# Nanobody mutations at a helical site on a Fido domain protein

Target, a Fido domain-containing protein from candidate-phyla bacteria: MQFITVDEVKRVAFVLAQKQLVGDEPIPSFESRYAGKLENCLAQSAVTYAKRSLYPTLIDKASIIFYLMIKNHPFLNGNKRIAVTSLMLLMYKNNHWLKVDPRNFYEFAVWIASSPAKLQKEVVEAIKSFIKIHLIKRT

Starting binder, a 117-residue nanobody (VHH): QVQLVESGGGLVQPGGSLRLSCAASRSIFYDSIVGWYRQAPGKERESVASHDSRGGTDYADSVKGRFTISRDNAKNTVYLQMNSLKPEDTAVYYCTTFDLRSGTLSWGQGTQVTVSS

The site comprised helical target residues between Glu107 and His134, along with loop residues Ser115, Pro116, Lys118 and Leu119. Numbering is sequential along each chain and follows no antibody scheme. All structures and binding effects reported here were computed, and none should be taken as an experimental result. A script chose the mutations, and each round built on the running best, initially the starting binder, which had no reliably modelled pose.

## The CDR3 loop

Round 1 introduced T96L near the start of the binder's CDR3, where Thr96 had no assignable contacts. All told, the T96L variant was predicted to bind the target more weakly, and it was dropped. Its pose was also uncertain, so contacts could not explain the decline.

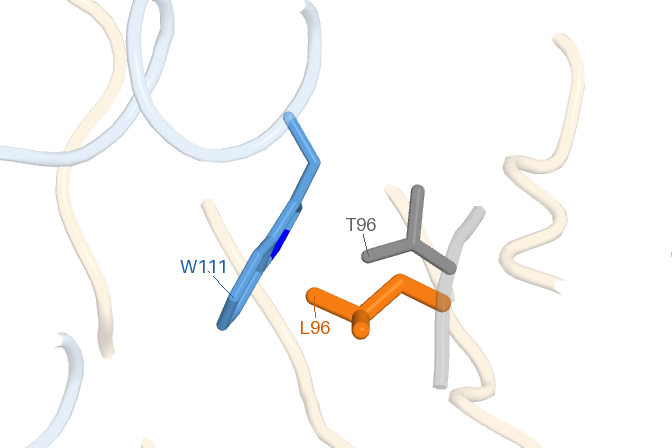
T96L near target Trp111, with the old side chain in gray, the new one in orange and target residues in blue. Only one of the repeated predictions is pictured each time, with dashes for its possible hydrogen bonds; the description keeps to bonds found in a majority of the models.

Round 2 tested S102Y, replacing a small polar CDR3 residue of unknown contacts with an aromatic one. S102Y had a roughly neutral influence on predicted binding and was not kept. The added ring did not settle the binder's position.

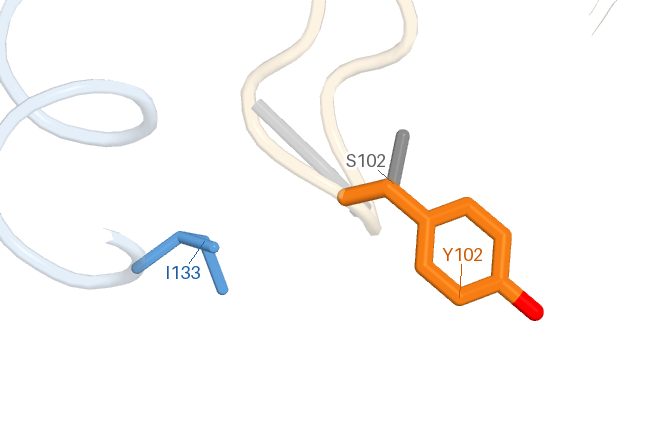
S102Y and target Ile133.

Round 3 reversed a CDR3 charge with R101E, again without known partners for the old residue. By the model's reckoning, the variant was about as good a binder as the running best, which stayed in place. The pose remained undefined with either charge.

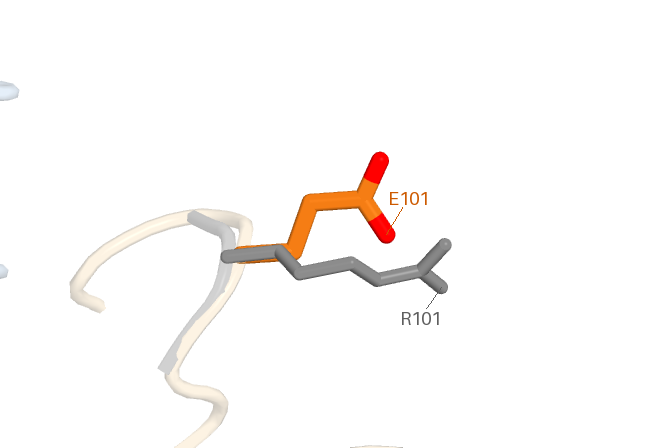
R101E, with no target residue close enough to be drawn.

Round 4 combined S102F/L105V, enlarging one CDR3 side chain and shortening another, neither reliably placed against the target. Following S102F/L105V, the binder was predicted to bind more weakly, and the pair was discarded. No dependable pose emerged to show which mutation was responsible.

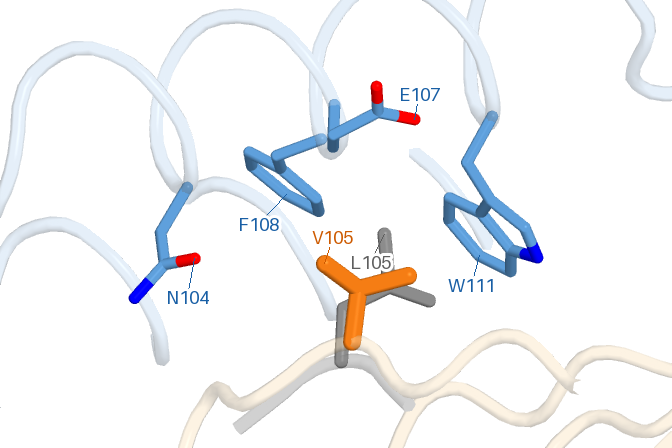
L105V with target Asn104, Glu107, Phe108 and Trp111.

Round 5 made L100Y in CDR3, where the partners of Leu100 were likewise unknown. All told, the L100Y variant was predicted to bind far more strongly, and it became the running best. The complex now had a well-defined pose. Binder Tyr100 hydrogen-bonded to the backbone of target Glu122 and lay against Glu125 and Ala126, while its own backbone hydrogen-bonded to target Ser129. Tyrosine offers a flat ring and a hydroxyl, both absent from leucine, and this combination probably anchored the loop along the helix.

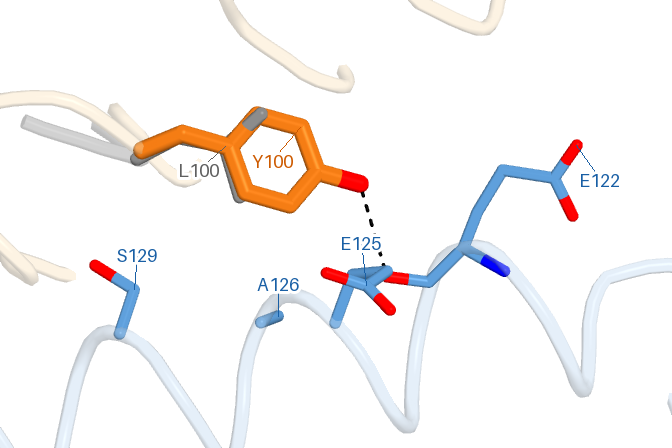
L100Y with target Glu122, Glu125, Ala126 and Ser129.

## CDR2 and the target stretch from Pro116 to Glu122

Round 6 tested R54N/D99Q. The binder's Arg54, in CDR2, formed a salt bridge with target Glu122 while sitting near the like-charged Lys121, and its Asp99, in CDR3, grazed target Ser129. R54N/D99Q disfavored binding in the prediction and was set aside. Asn54 made no steady contact, Gln99 still only grazed Ser129, and a salt bridge from binder Arg45 to target Glu107 also disappeared. Losing two ion pairs was a plausible cause, although the mutations were not tested separately.

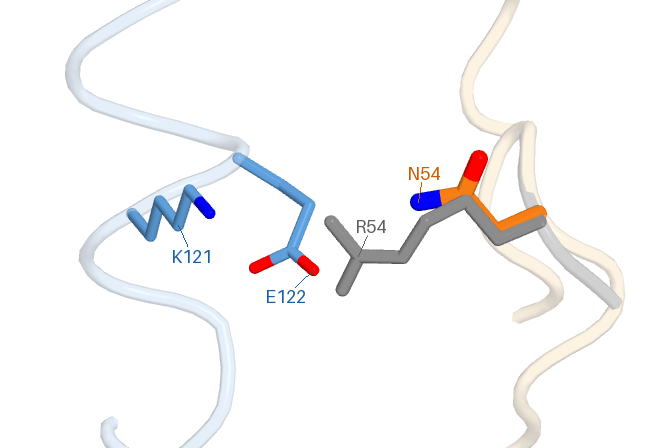
R54N with target Lys121 and Glu122.

Round 7 made R54T/D58N in CDR2, replacing the same arginine and an aspartate that rested against target Pro116 and Lys118. By the model's reckoning, the variant was a weaker binder than the running best, and it was not retained. Thr54 had no lasting contact, and Asn58 kept only Pro116. Both mutations removed a charge that complemented a nearby target residue, so either could have contributed.

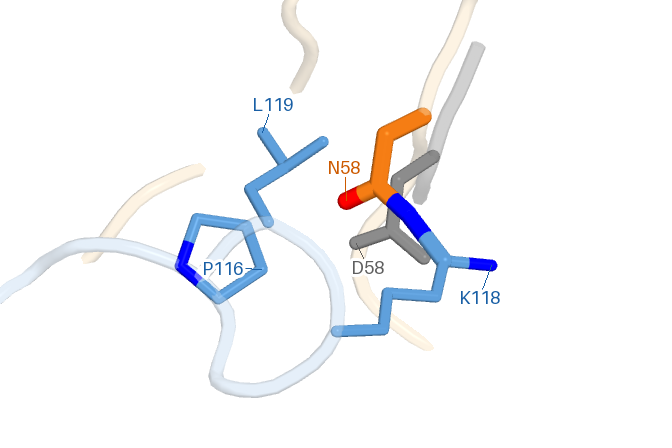
D58N with target Pro116, Lys118 and Leu119.

Round 8 paired D58S/G103P. Binder Asp58 lay against target Pro116 and Lys118, while Gly103 in CDR3 lightly brushed target Ser129, Phe130, Ile133 and His134. Following D58S/G103P, the binder was predicted to bind far more weakly, and the pair was rejected. The model could no longer place it reliably. Proline may have distorted a loop that relied on glycine's flexibility, but the shortened, uncharged residue 58 could also have mattered.

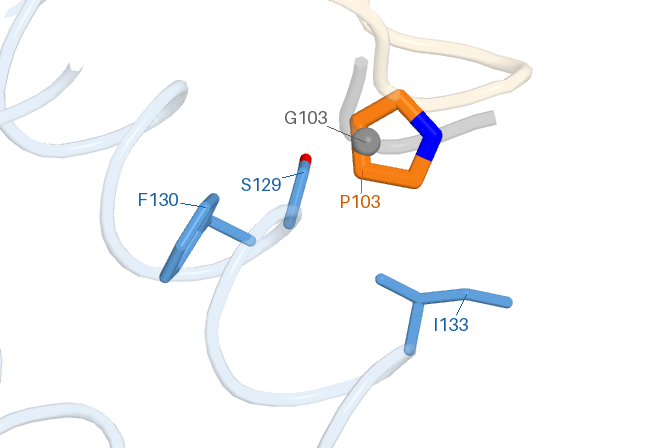
G103P with target Ser129, Phe130 and Ile133.

## Binder loops around the target's Trp111, Glu122 and Ile133

Round 9 introduced I33L/S102T. The binder's Ile33, in CDR1, packed against target Trp111 and Glu122, and its Ser102 only skimmed target Ile133. All told, the variant was predicted to bind more strongly, and both mutations were carried forward. Leu33 retained only the Trp111 contact, and Thr102 still skimmed Ile133. Binder Arg45 lost its salt bridge to target Glu107, and binder Asp58 lost its packing against target Pro116. Leucine may have fitted the indole ring better, but the contacts did not account for the gain.

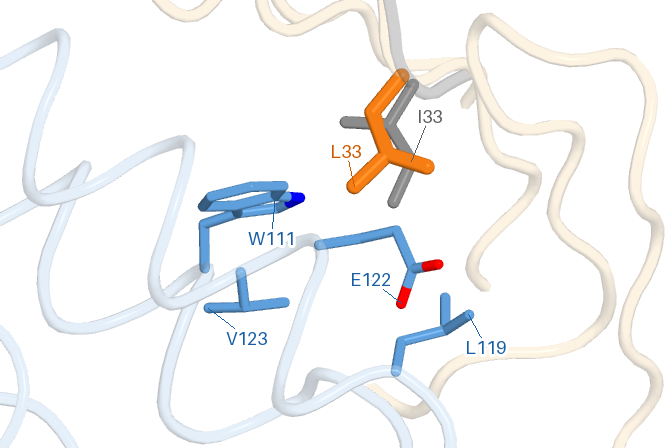
I33L with target Trp111, Leu119, Glu122 and Val123.

Round 10 placed two aromatics in CDR3 with R101Y/G103F. Binder Arg101 had made slight contact with target Ile133, and Gly103 with Ser129, Phe130, Ile133 and His134. R101Y/G103F strongly disfavored predicted binding and was dropped. No reliable pose remained. A phenyl ring might not fit where glycine approached the helix, though R101Y could have shared the blame.

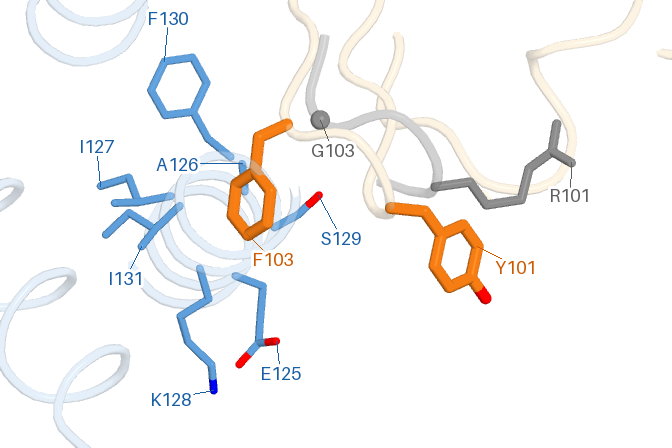
G103F and R101Y, laid onto the earlier design's pose, with the target stretch from Glu125 to Ile131.

Round 11 tested D52P in CDR2, where binder Asp52 sat close to the like-charged target Glu122. By the model's reckoning, the variant was about as good a binder as the running best, and it was not adopted. Pro52 made only glancing contact with target Leu119 and Glu122, and the hydrogen bond from binder Tyr37 to target Trp111 was lost. That loss may have offset any relief from charge repulsion.

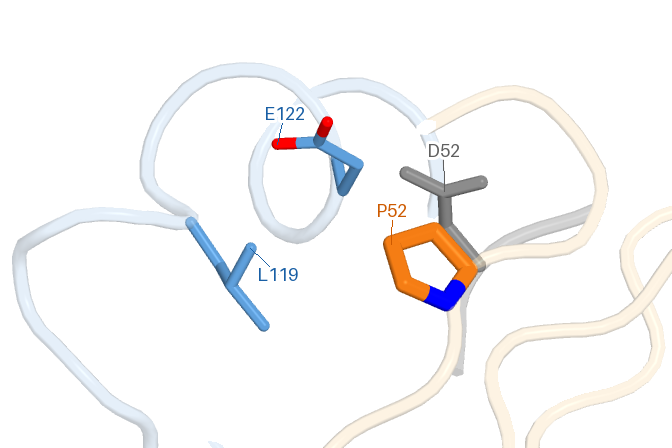
D52P with target Leu119 and Glu122.

Round 12 made Y100L/G103N in CDR3. Binder Tyr100 held its hydrogen bonds and packing along the target helix from Glu122 to Ser129, and Gly103 brushed Ser129, Phe130, Ile133 and His134. Following Y100L/G103N, the binder was predicted to bind far more weakly, and the pair was discarded. The pose became uncertain, as in the earlier Leu100 designs. Removing the tyrosine could have sufficed, so little could be concluded about Asn103.

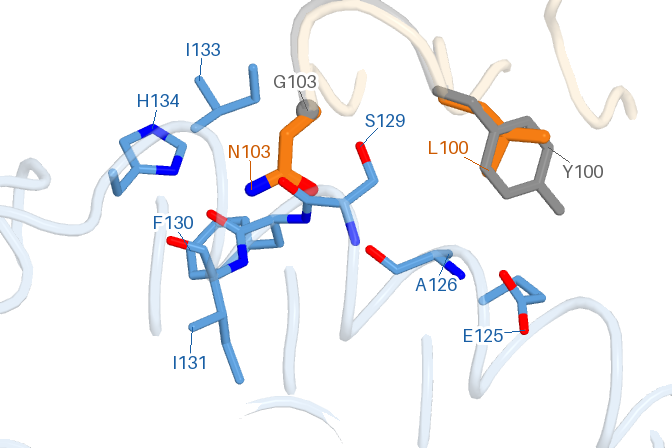
Y100L and G103N, laid onto the earlier design's pose, with target Glu125, Ala126, Ser129, Phe130, Ile131, Ile133 and His134.

Round 13 combined I28V/D52T. Binder Ile28, in CDR1, had no steady target contact, and Asp52 still lay near the negative charge of target Glu122. All told, the variant was predicted to bind more strongly, and it became the running best. Val28 remained out of contact, whereas Thr52 packed against Glu122. Threonine plausibly helped by removing the repulsion while adding packing that proline had barely supplied, although an indirect effect of Val28 could not be excluded.

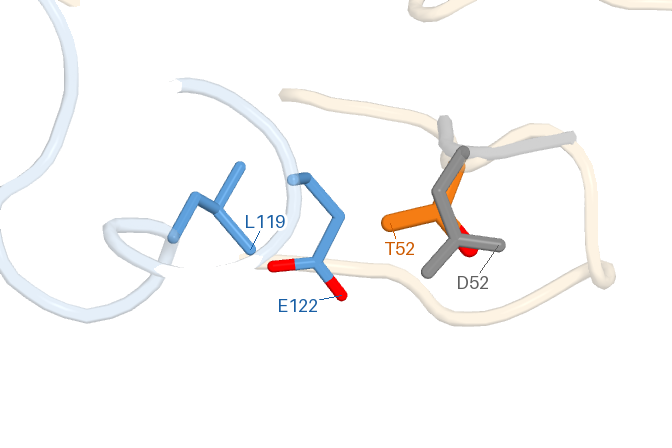
D52T with target Leu119 and Glu122.

## Side chains facing the target's Ala126 and Ser129

Round 14 tested S50A/F98Q. The binder's Ser50, in CDR2, lightly touched target Pro116 and Leu119, while its Phe98, in CDR3, nestled against target Phe108, Trp111, Ala126 and Ser129. S50A/F98Q strongly disfavored binding in the prediction and was rejected. The binder lost its defined pose. Putting polar glutamine into a largely hydrophobic patch between two helices was the likelier cause, though it was not isolated from S50A.

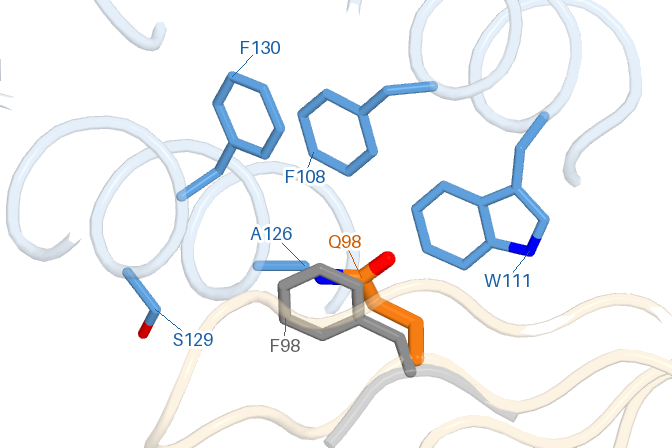
F98Q with target Phe108, Trp111, Ala126, Ser129 and Phe130.

Round 15 made D99T/Y100N in CDR3. Binder Asp99 grazed target Ser129, and Tyr100 contacted Glu122, Glu125, Ala126 and Ser129. By the model's reckoning, the variant was a weaker binder than the running best, and it was not kept. Thr99 had no steady partner, and Asn100 only skimmed target Glu125, Ala126 and Ser129, without either hydrogen bond. Asparagine was polar but probably too short to replace the tyrosine, and D99T may have added to the decline.

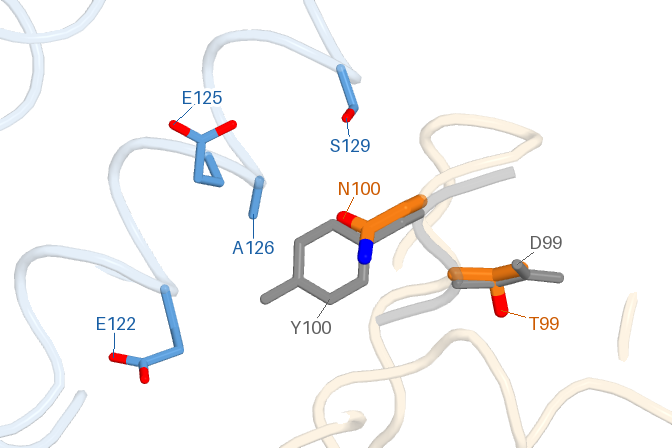
Y100N and D99T with target Glu122, Glu125, Ala126 and Ser129.

## The assembled interface

The best design overall came from round 13 and carried I28V/I33L/D52T/L100Y/S102T. It had a confidently modelled interface and was predicted to bind far more strongly than the starting binder.

Final binder: QVQLVESGGGLVQPGGSLRLSCAASRSVFYDSLVGWYRQAPGKERESVASHTSRGGTDYADSVKGRFTISRDNAKNTVYLQMNSLKPEDTAVYYCTTFDYRTGTLSWGQGTQVTVSS

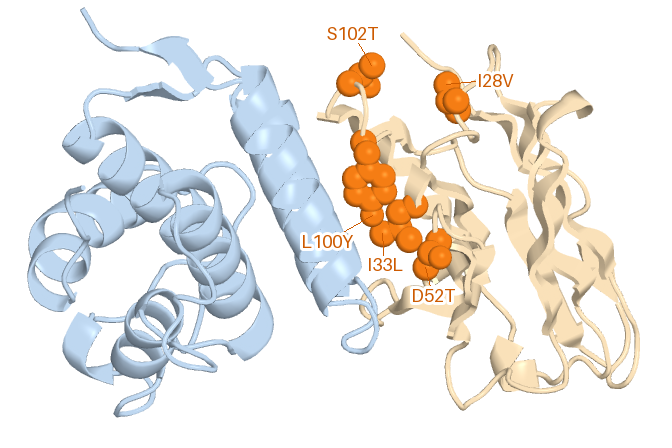
The whole final complex, with the target in pale blue, the binder in pale orange and side chains differing from the start as orange spheres.

The predictions favored a hydrophobic cluster around target Trp111, supplied by binder Leu33, Tyr37, Phe98, Leu105 and Trp107. Phe98 and Leu105 also covered target Phe108, and Tyr37 hydrogen-bonded to Trp111. The clearest preference, and the only gain traced to a single mutation, was for tyrosine at binder position 100, which could both pack along the helix and reach the backbone of target Glu122.

Around these anchors, the predictions favored a small neutral residue that packed against target Glu122, such as binder Thr52. They also leaned toward keeping binder Asp58 beside target Lys118 and Leu119, and keeping binder Arg54, although its salt bridge was not among the final contacts. Binder Ser47 rested on target Pro116, while binder Lys64 remained near the like-charged target Lys118, an untested possible liability.

The changes to avoid, on these predictions, were loss of the aromatic ring at binder position 98 or 100 and replacement of binder Gly103. The evidence for positions 98 and 103 was less direct, because each was only ever changed alongside another residue.